Q: Our target is a phosphoesterase, and the site in question is awkward. A small greasy patch sits among acidic and basic side chains, next to a polar stretch. A binder has to cover the patch, pair with the charges and satisfy the polar groups all at once. The starting binder is a nanobody, and numbering simply runs along each chain shown.
Target sequence: MTRILVISDTHVREFRELPEGIQQAAREAEWVVHCGDFISLGVLDELRRLTPHFVGVFGNADPSTVRQQLSHQVTFELEGRKIAVIHPHWGGHPDGLEKELALRFPDADVILFGHTHEPCNLKLKGTLLLNPGQGYASFMVPASMAILTVGRSEVSGELLTLTA
Starting nanobody: QVQLVESGGGVVQAGGSLRLSCAASGSGFRLIIMAWYRQAPGNVRRLVAAISVERGKTNYEDSVRGRFTISRDNAENTVSLQMNSLKPEDTAIYYCNVTFYDLVRRSEGYSWGQGTQVTVSS

A model of the two together, with the target as the first chain:
């Protein structure tokens, strides 16, 4: 069983500006996935420094300095499971995005995604779709993160709402 | 870097068939996923079908399941969409999309074709 901290849409310039819960989780995590929209190198560089295994994708709000270091999407394997990470910045109709993502990655057991700023923990036809929500608090929208647990026979996600 | 050439669109009567083809060319990449999207007038672009290059696994949007067949030829870096039992609702611009690994930049990317029009008349 491997535990992965999943965050997205952090929209702050420096790591210390992240919610305390995210900072603590990142310092303790062996694996961190960021699903895009860092907006600066400050968060990206610190996550890479802090974690033994970091995976990131760029999002539509990311500057060229971030985009040059990351891919639009990443696929990788862990515990025999195929994991896709994407920031689906093409917009699309909000209704049906999760179904489209599940169709887009025929081999994926897990799809980690950002962009919508809305937490999602959903299984569609055996594929787990997990959006950690936004990694910062804004008016009426709290910060959140997710924990992905990957095993040989199962995968599961947990959404965690943060209070500051 | 990755260039996509689509073909096979056109005008057809309801109930008819068309076969779309898309060839990926260039160097320094490895294809991962090949897909077809479509965009009807006034609507957003939506996925129709996808196929994984390595395993050949396919997914279809519900409205085309059983009527459309996606296939690939890995030696030619080509994806095809066989469209049978066409309906007026299938009228759209169809776009080829590929997901690839860029061997030079060591990063994943994706690319779109220019689109090919399919028009199904009643």
How does that nanobody meet the problem?

A: No assay was run here: the structures and every effect on binding come from model predictions. In the starting model, I33 of CDR1 sits against target F105 and P106, the greasy patch. In CDR2, S52 hydrogen-bonds to target D107, and the N59 side chain bonds to the backbone of A102 and L103. In CDR3, E108 and Y110 cover the polar stretch, from target S71 to T75.

Q: Trial 1 is E108D, in CDR3. What does the substitution do?

A: It is predicted to be strongly deleterious, so the start remains the running best. E108 packs on target Q73 and V74 and hydrogen-bonds to T75, while its own backbone bonds to S71. With D108, the model no longer settles on a trustworthy placement. D keeps the negative charge but is shorter, so it probably cannot make the same reach.

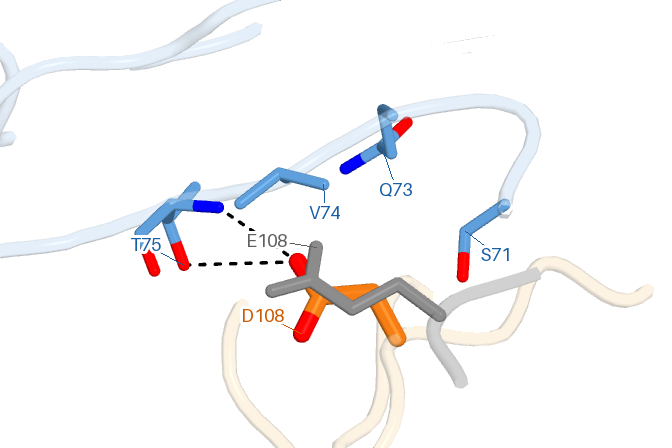
E108D in close-up, with the old side chain gray, the new one orange and target residues S71, Q73, V74 and T75 blue. Each close-up shows one of several predicted models, with close polar atoms joined by dashes; the discussion ignores those that don't recur across predictions.

Q: Trial 2 joins two loops: S52G in CDR2 + Y110F in CDR3. What is the effect?

A: The pair is predicted to be beneficial and becomes the running best. On paper it loses bonds: S52 gives up its link to target D107, leaving G52 just grazing P106 and D107, and position 110 loses its bond to H89. F110 still stacks against H72, so the aromatic contact survives without the hydroxyl. Nearby, E54 now packs on target K82, and R55 bonds to the backbone of G80. The contacts do not settle why the pair helps, or which half matters.

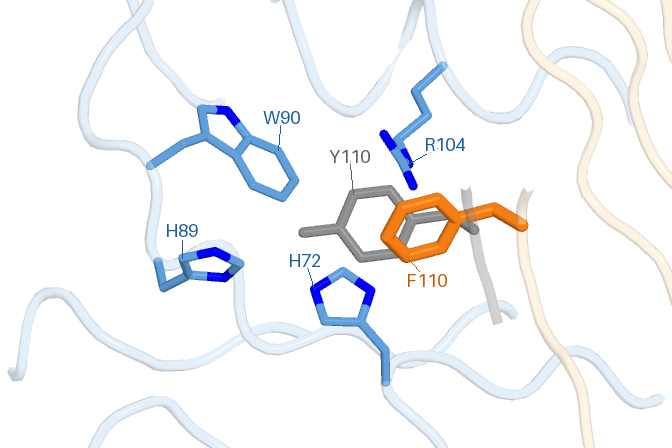
Y110F in close-up, with target residues H72, H89, W90 and R104.

Q: From that design, trial 3 makes N59F, at the end of CDR2. How does it fare?

A: Affinity is expected to fall sharply, and the running best stands. The N59 side chain bonds to the backbone of target A102 and L103 and packs on L103 and P106. F59 leaves no dependable pose. A likely reason is that F is greasy and cannot replace those side-chain hydrogen bonds.

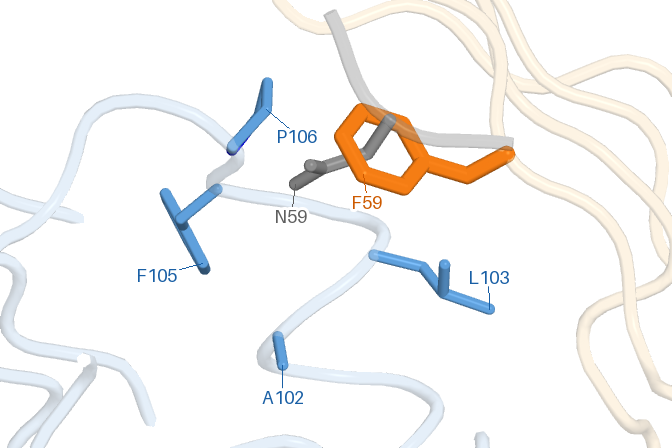
N59F in close-up, with target residues A102, L103, F105 and P106.

Q: Trial 4 is G52S + K57R + R105T, two changes in CDR2 and one in CDR3. What happens?

A: The trio is predicted to be strongly deleterious and is dropped. S52 does regain packing on target P106 and D107 and a bond to D107. But R57 only grazes those two residues, where K57 packed on P106 and made a backbone bond to D107. E54 also comes off target K82, and R55 loses the G80 backbone. Position 105 has no steady contact before or after. Three changes at once leave the blame open.

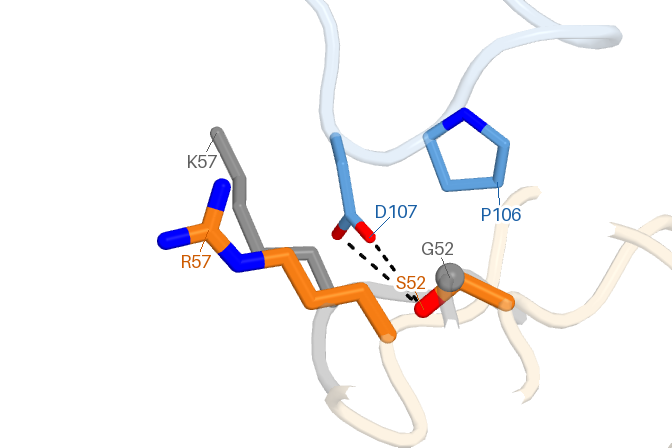
G52S and K57R in close-up, with target residues P106 and D107.

Q: Trial 5 is G52N + G56A, both in CDR2. Does the loop accept them?

A: Not according to the model: the pair is predicted to be strongly deleterious, and the running best is kept. Both glycines only brush the target, G52 at P106 and D107, G56 at D107. With N52 and A56 the placement becomes unreliable. Added bulk in a tight loop may be the problem, though the two are not separated.

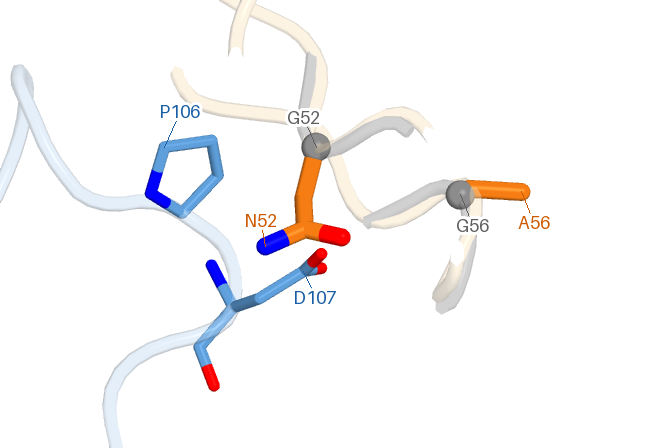
G52N and G56A laid onto the earlier design's pose, with target residues P106 and D107.

Q: Trial 6 spreads across all three CDRs: I33V + G52Y + S107A. What is the result?

A: Affinity is expected to drop steeply, so nothing is carried forward. I33 packs on target F105 and P106, while G52 and S107 make only light contact, S107 with S71. No credible pose remains. Y52 is by far the largest change in size and so a natural suspect, but the trial cannot single it out.

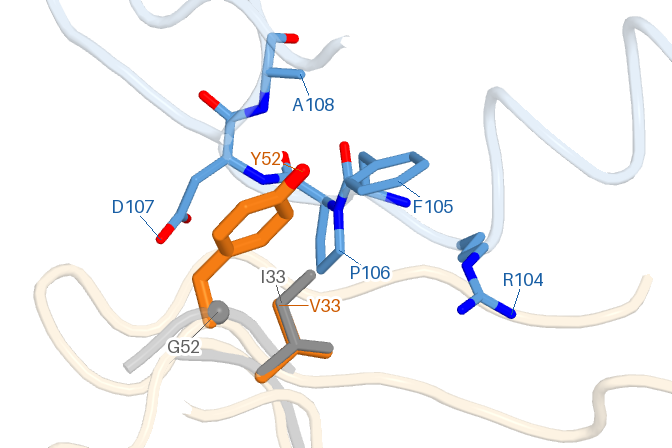
I33V and G52Y laid onto the earlier design's pose, with target residues R104, F105, P106, D107 and A108.

Q: Trial 7 is a single substitution, T99R, early in CDR3. What does it do?

A: It is predicted to be strongly deleterious, and the running best is unchanged. T99 lightly touches target Q73, and with R99 the model loses confidence in the complex. R is long and charged, probably too much for a position that holds a small side chain.

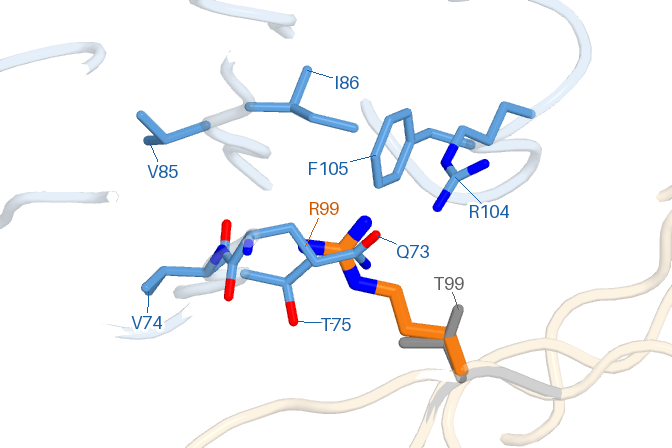
T99R laid onto the earlier design's pose, with target residues Q73, V74, T75, V85, I86, R104 and F105.

Q: Trial 8 returns to CDR1 with I33F alone. How does an aromatic ring do there?

A: Badly: a large loss of affinity is expected, and I33 stays. I33 lies on target F105 and P106, yet F33 yields no convincing pose. Both side chains are greasy, so the trouble is more likely the size and shape of the ring than its polarity.

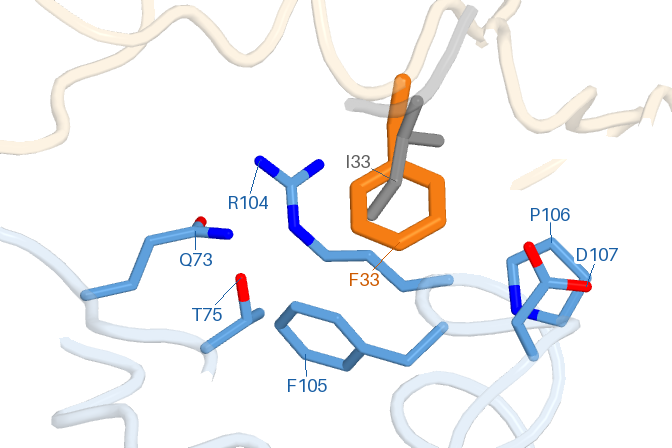
I33F in close-up, with target residues Q73, T75, R104, F105, P106 and D107.

Q: Trial 9 is I33V + G56I + N59D. What does the model say?

A: It calls the trio strongly deleterious, and the running best holds. The changes touch the I33 contact with target F105 and P106, the light contact of G56 with D107, and the N59 bonds to the backbone of A102 and L103. None of it is modelled reliably afterwards. D59 is close to N in size but brings a negative charge, which may not suit those bonds; the other two changes could equally be at fault.

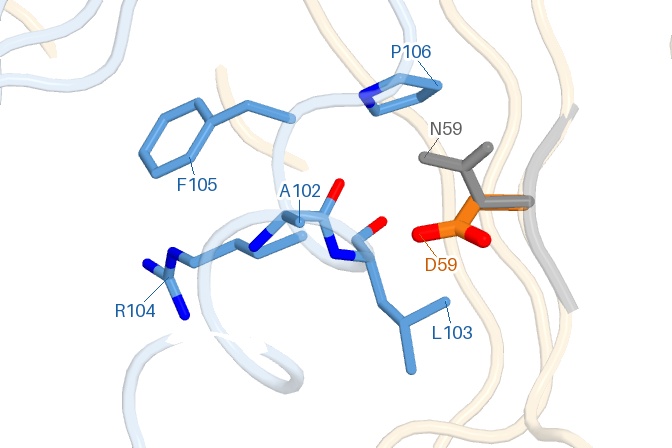
N59D laid onto the earlier design's pose, with target residues A102, L103, R104, F105 and P106.

Q: Trial 10 is S107Y, in CDR3. Does the larger side chain matter?

A: It is predicted to be neutral, so the running best keeps S107. S107 only skims target S71, and so does Y107. The added ring finds no new partner, which fits the lack of change.

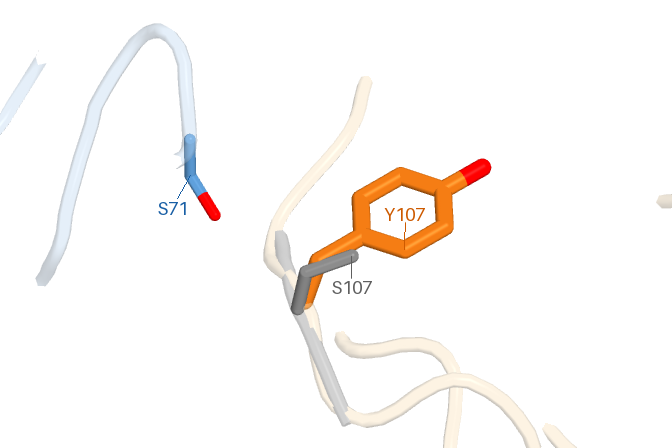
S107Y in close-up, with target residue S71.

Q: Trial 11 is V53A + R55Q in CDR2, + E108N in CDR3. What follows?

A: A severe loss of affinity is expected, and the trio is rejected. R55 forms a salt bridge with target D109, bonds to the backbone of G80 and D107, and packs on K82. E108 bonds to T75 and packs on Q73 and V74. Q55 and N108 both lack the charge of the residue they replace, a plausible cause, but the trial does not divide the damage.

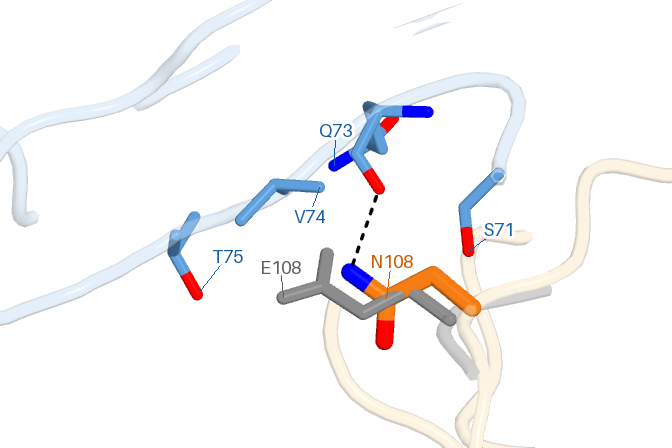
E108N in close-up, with target residues S71, Q73, V74 and T75.

Q: Trial 12 revisits position 99 with T99A. What changes?

A: The substitution is predicted to be beneficial, and A99 enters the running best. The contact itself hardly moves: T99 and A99 each just touch target Q73. The contacts therefore do not explain the gain, though it fits a position that prefers a small side chain.

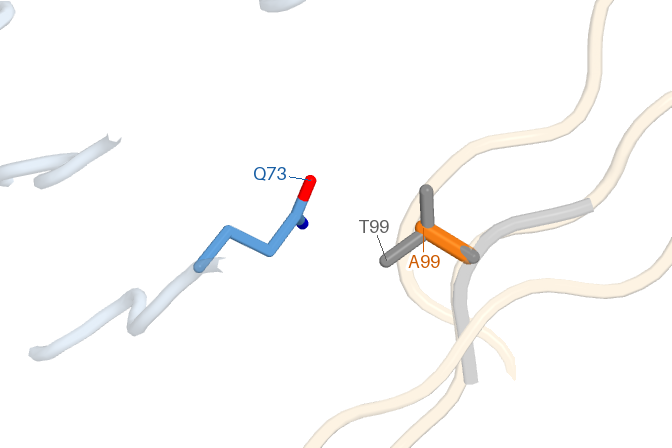
T99A in close-up, with target residue Q73.

Q: Trial 13 tests K57R on its own, in CDR2. How does it compare?

A: It is expected to enhance affinity, and R57 is carried forward. K57 packs on target P106; R57 does the same and adds a backbone bond to D107. Both side chains are positive, and since the new bond comes from the backbone, it only partly accounts for the gain. K57R is thus unlikely to be what sank trial 4 by itself, though the background differs.

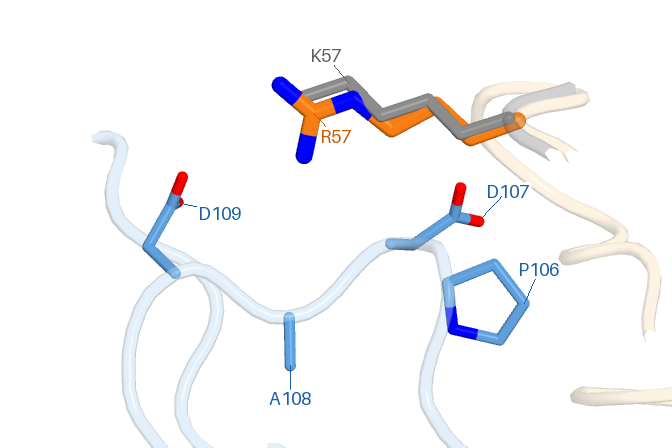
K57R in close-up, with target residues P106, D107, A108 and D109.

Q: Trial 14 is G52S + V104S, in CDR2 and CDR3. Is there an effect?

A: None to speak of: the pair is predicted to be neutral, and G52 and V104 remain. S52 packs on target P106 and bonds to D107, and R46 gains a salt bridge with D95. Against that, E54 loses a backbone bond to D107 and R55 its bond to the G80 backbone. Position 104 has no steady contact either way. Gains and losses may roughly cancel.

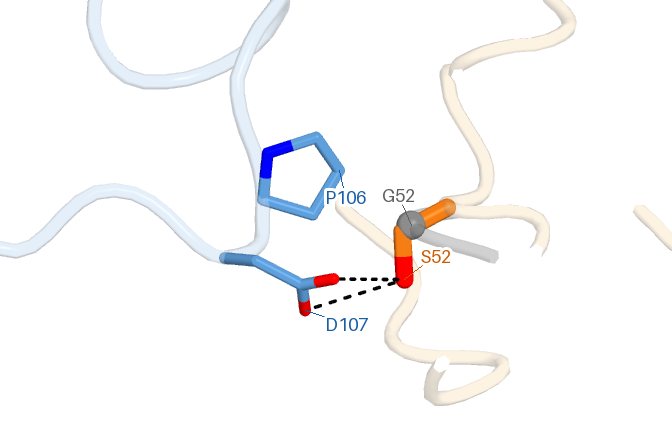
G52S in close-up, with target residues P106 and D107.

Q: Trial 15 is G52S + S107L + G109S. What does this trio do?

A: It is predicted to be beneficial, and all three enter the running best. S52 again packs on target P106 and bonds to D107. L107 packs on Q69 and L70, where S107 only brushed S71, and S109 bonds to and packs on H72, where G109 had no steady contact. The new CDR3 contacts are a reasonable explanation, but the three are not tested apart.

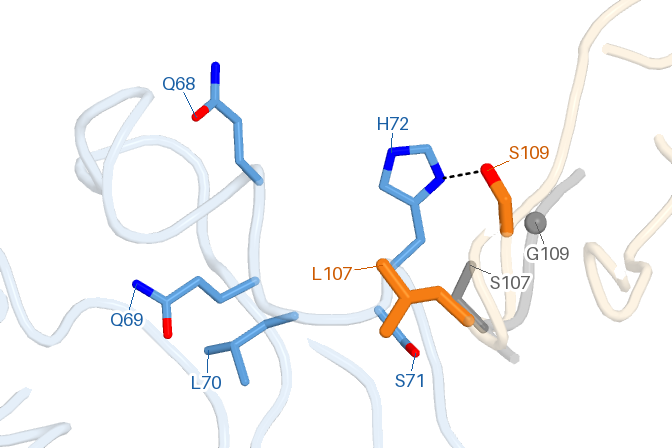
S107L and G109S in close-up, with target residues Q68, Q69, L70, S71 and H72.

Q: Trial 16 is E54Y in CDR2 + E108Q in CDR3. What is the outcome?

A: The pair is predicted to be strongly deleterious, and the running best is untouched. E54 holds a salt bridge with target K82, and E108 bonds to Q73 and T75 while its backbone bonds to S71 and H72. With Y54 and Q108 no pose can be trusted. Each change removes a negative charge, which probably hurts, but the shares are unknown.

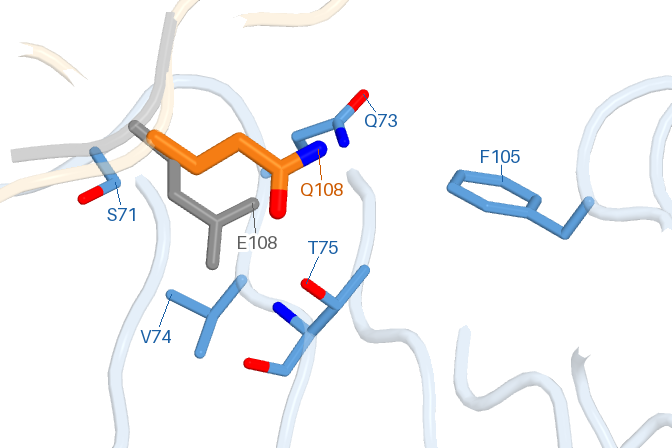
E108Q laid onto the earlier design's pose, with target residues S71, Q73, V74, T75 and F105.

Q: Which design is best overall?

A: The one from trial 15. Against the start it carries K57R + T99A + S107L + G109S + Y110F, with S52 back in place. It is predicted to be far better than the start, with a confidently modelled interface.
Final nanobody: QVQLVESGGGVVQAGGSLRLSCAASGSGFRLIIMAWYRQAPGNVRRLVAAISVERGRTNYEDSVRGRFTISRDNAENTVSLQMNSLKPEDTAIYYCNVAFYDLVRRLESFSWGQGTQVTVSS

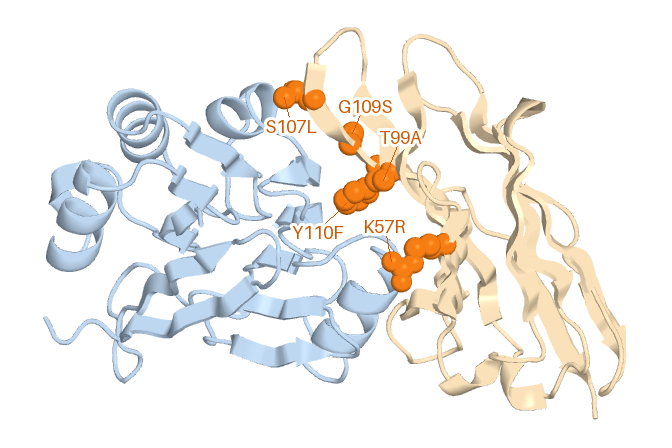
The whole final complex, with the target pale blue, the nanobody pale orange and the side chains that differ from the start as orange spheres.

Q: So what does this target want from a binder?

A: The predictions favor keeping three anchors. Position 33 wants I against target F105: F fails alone, and V fails both times it appears, always in company. Position 59 wants N for the backbone of A102 and L103; F fails alone, D in company. Position 108 wants E, both long and negative, facing S71 to T75. The shorter D fails alone, and the uncharged N and Q fail alongside other changes.

Around these, size matters. Position 99 favors A over T and rejects R. Position 52 tolerates S or G, while N and Y appear only in failed combinations. At 57, R is favored over K. An aromatic at 110 suits H72, and F serves without the hydroxyl, though it was tried only with S52G. L107 and S109 look useful against Q69, L70 and H72, but they arrived together.

The things to avoid are bulk at 99, a ring at 33, and any trimming of E108. E54 and R55 are best left charged, facing K82 and D107, although their replacements were never tested alone.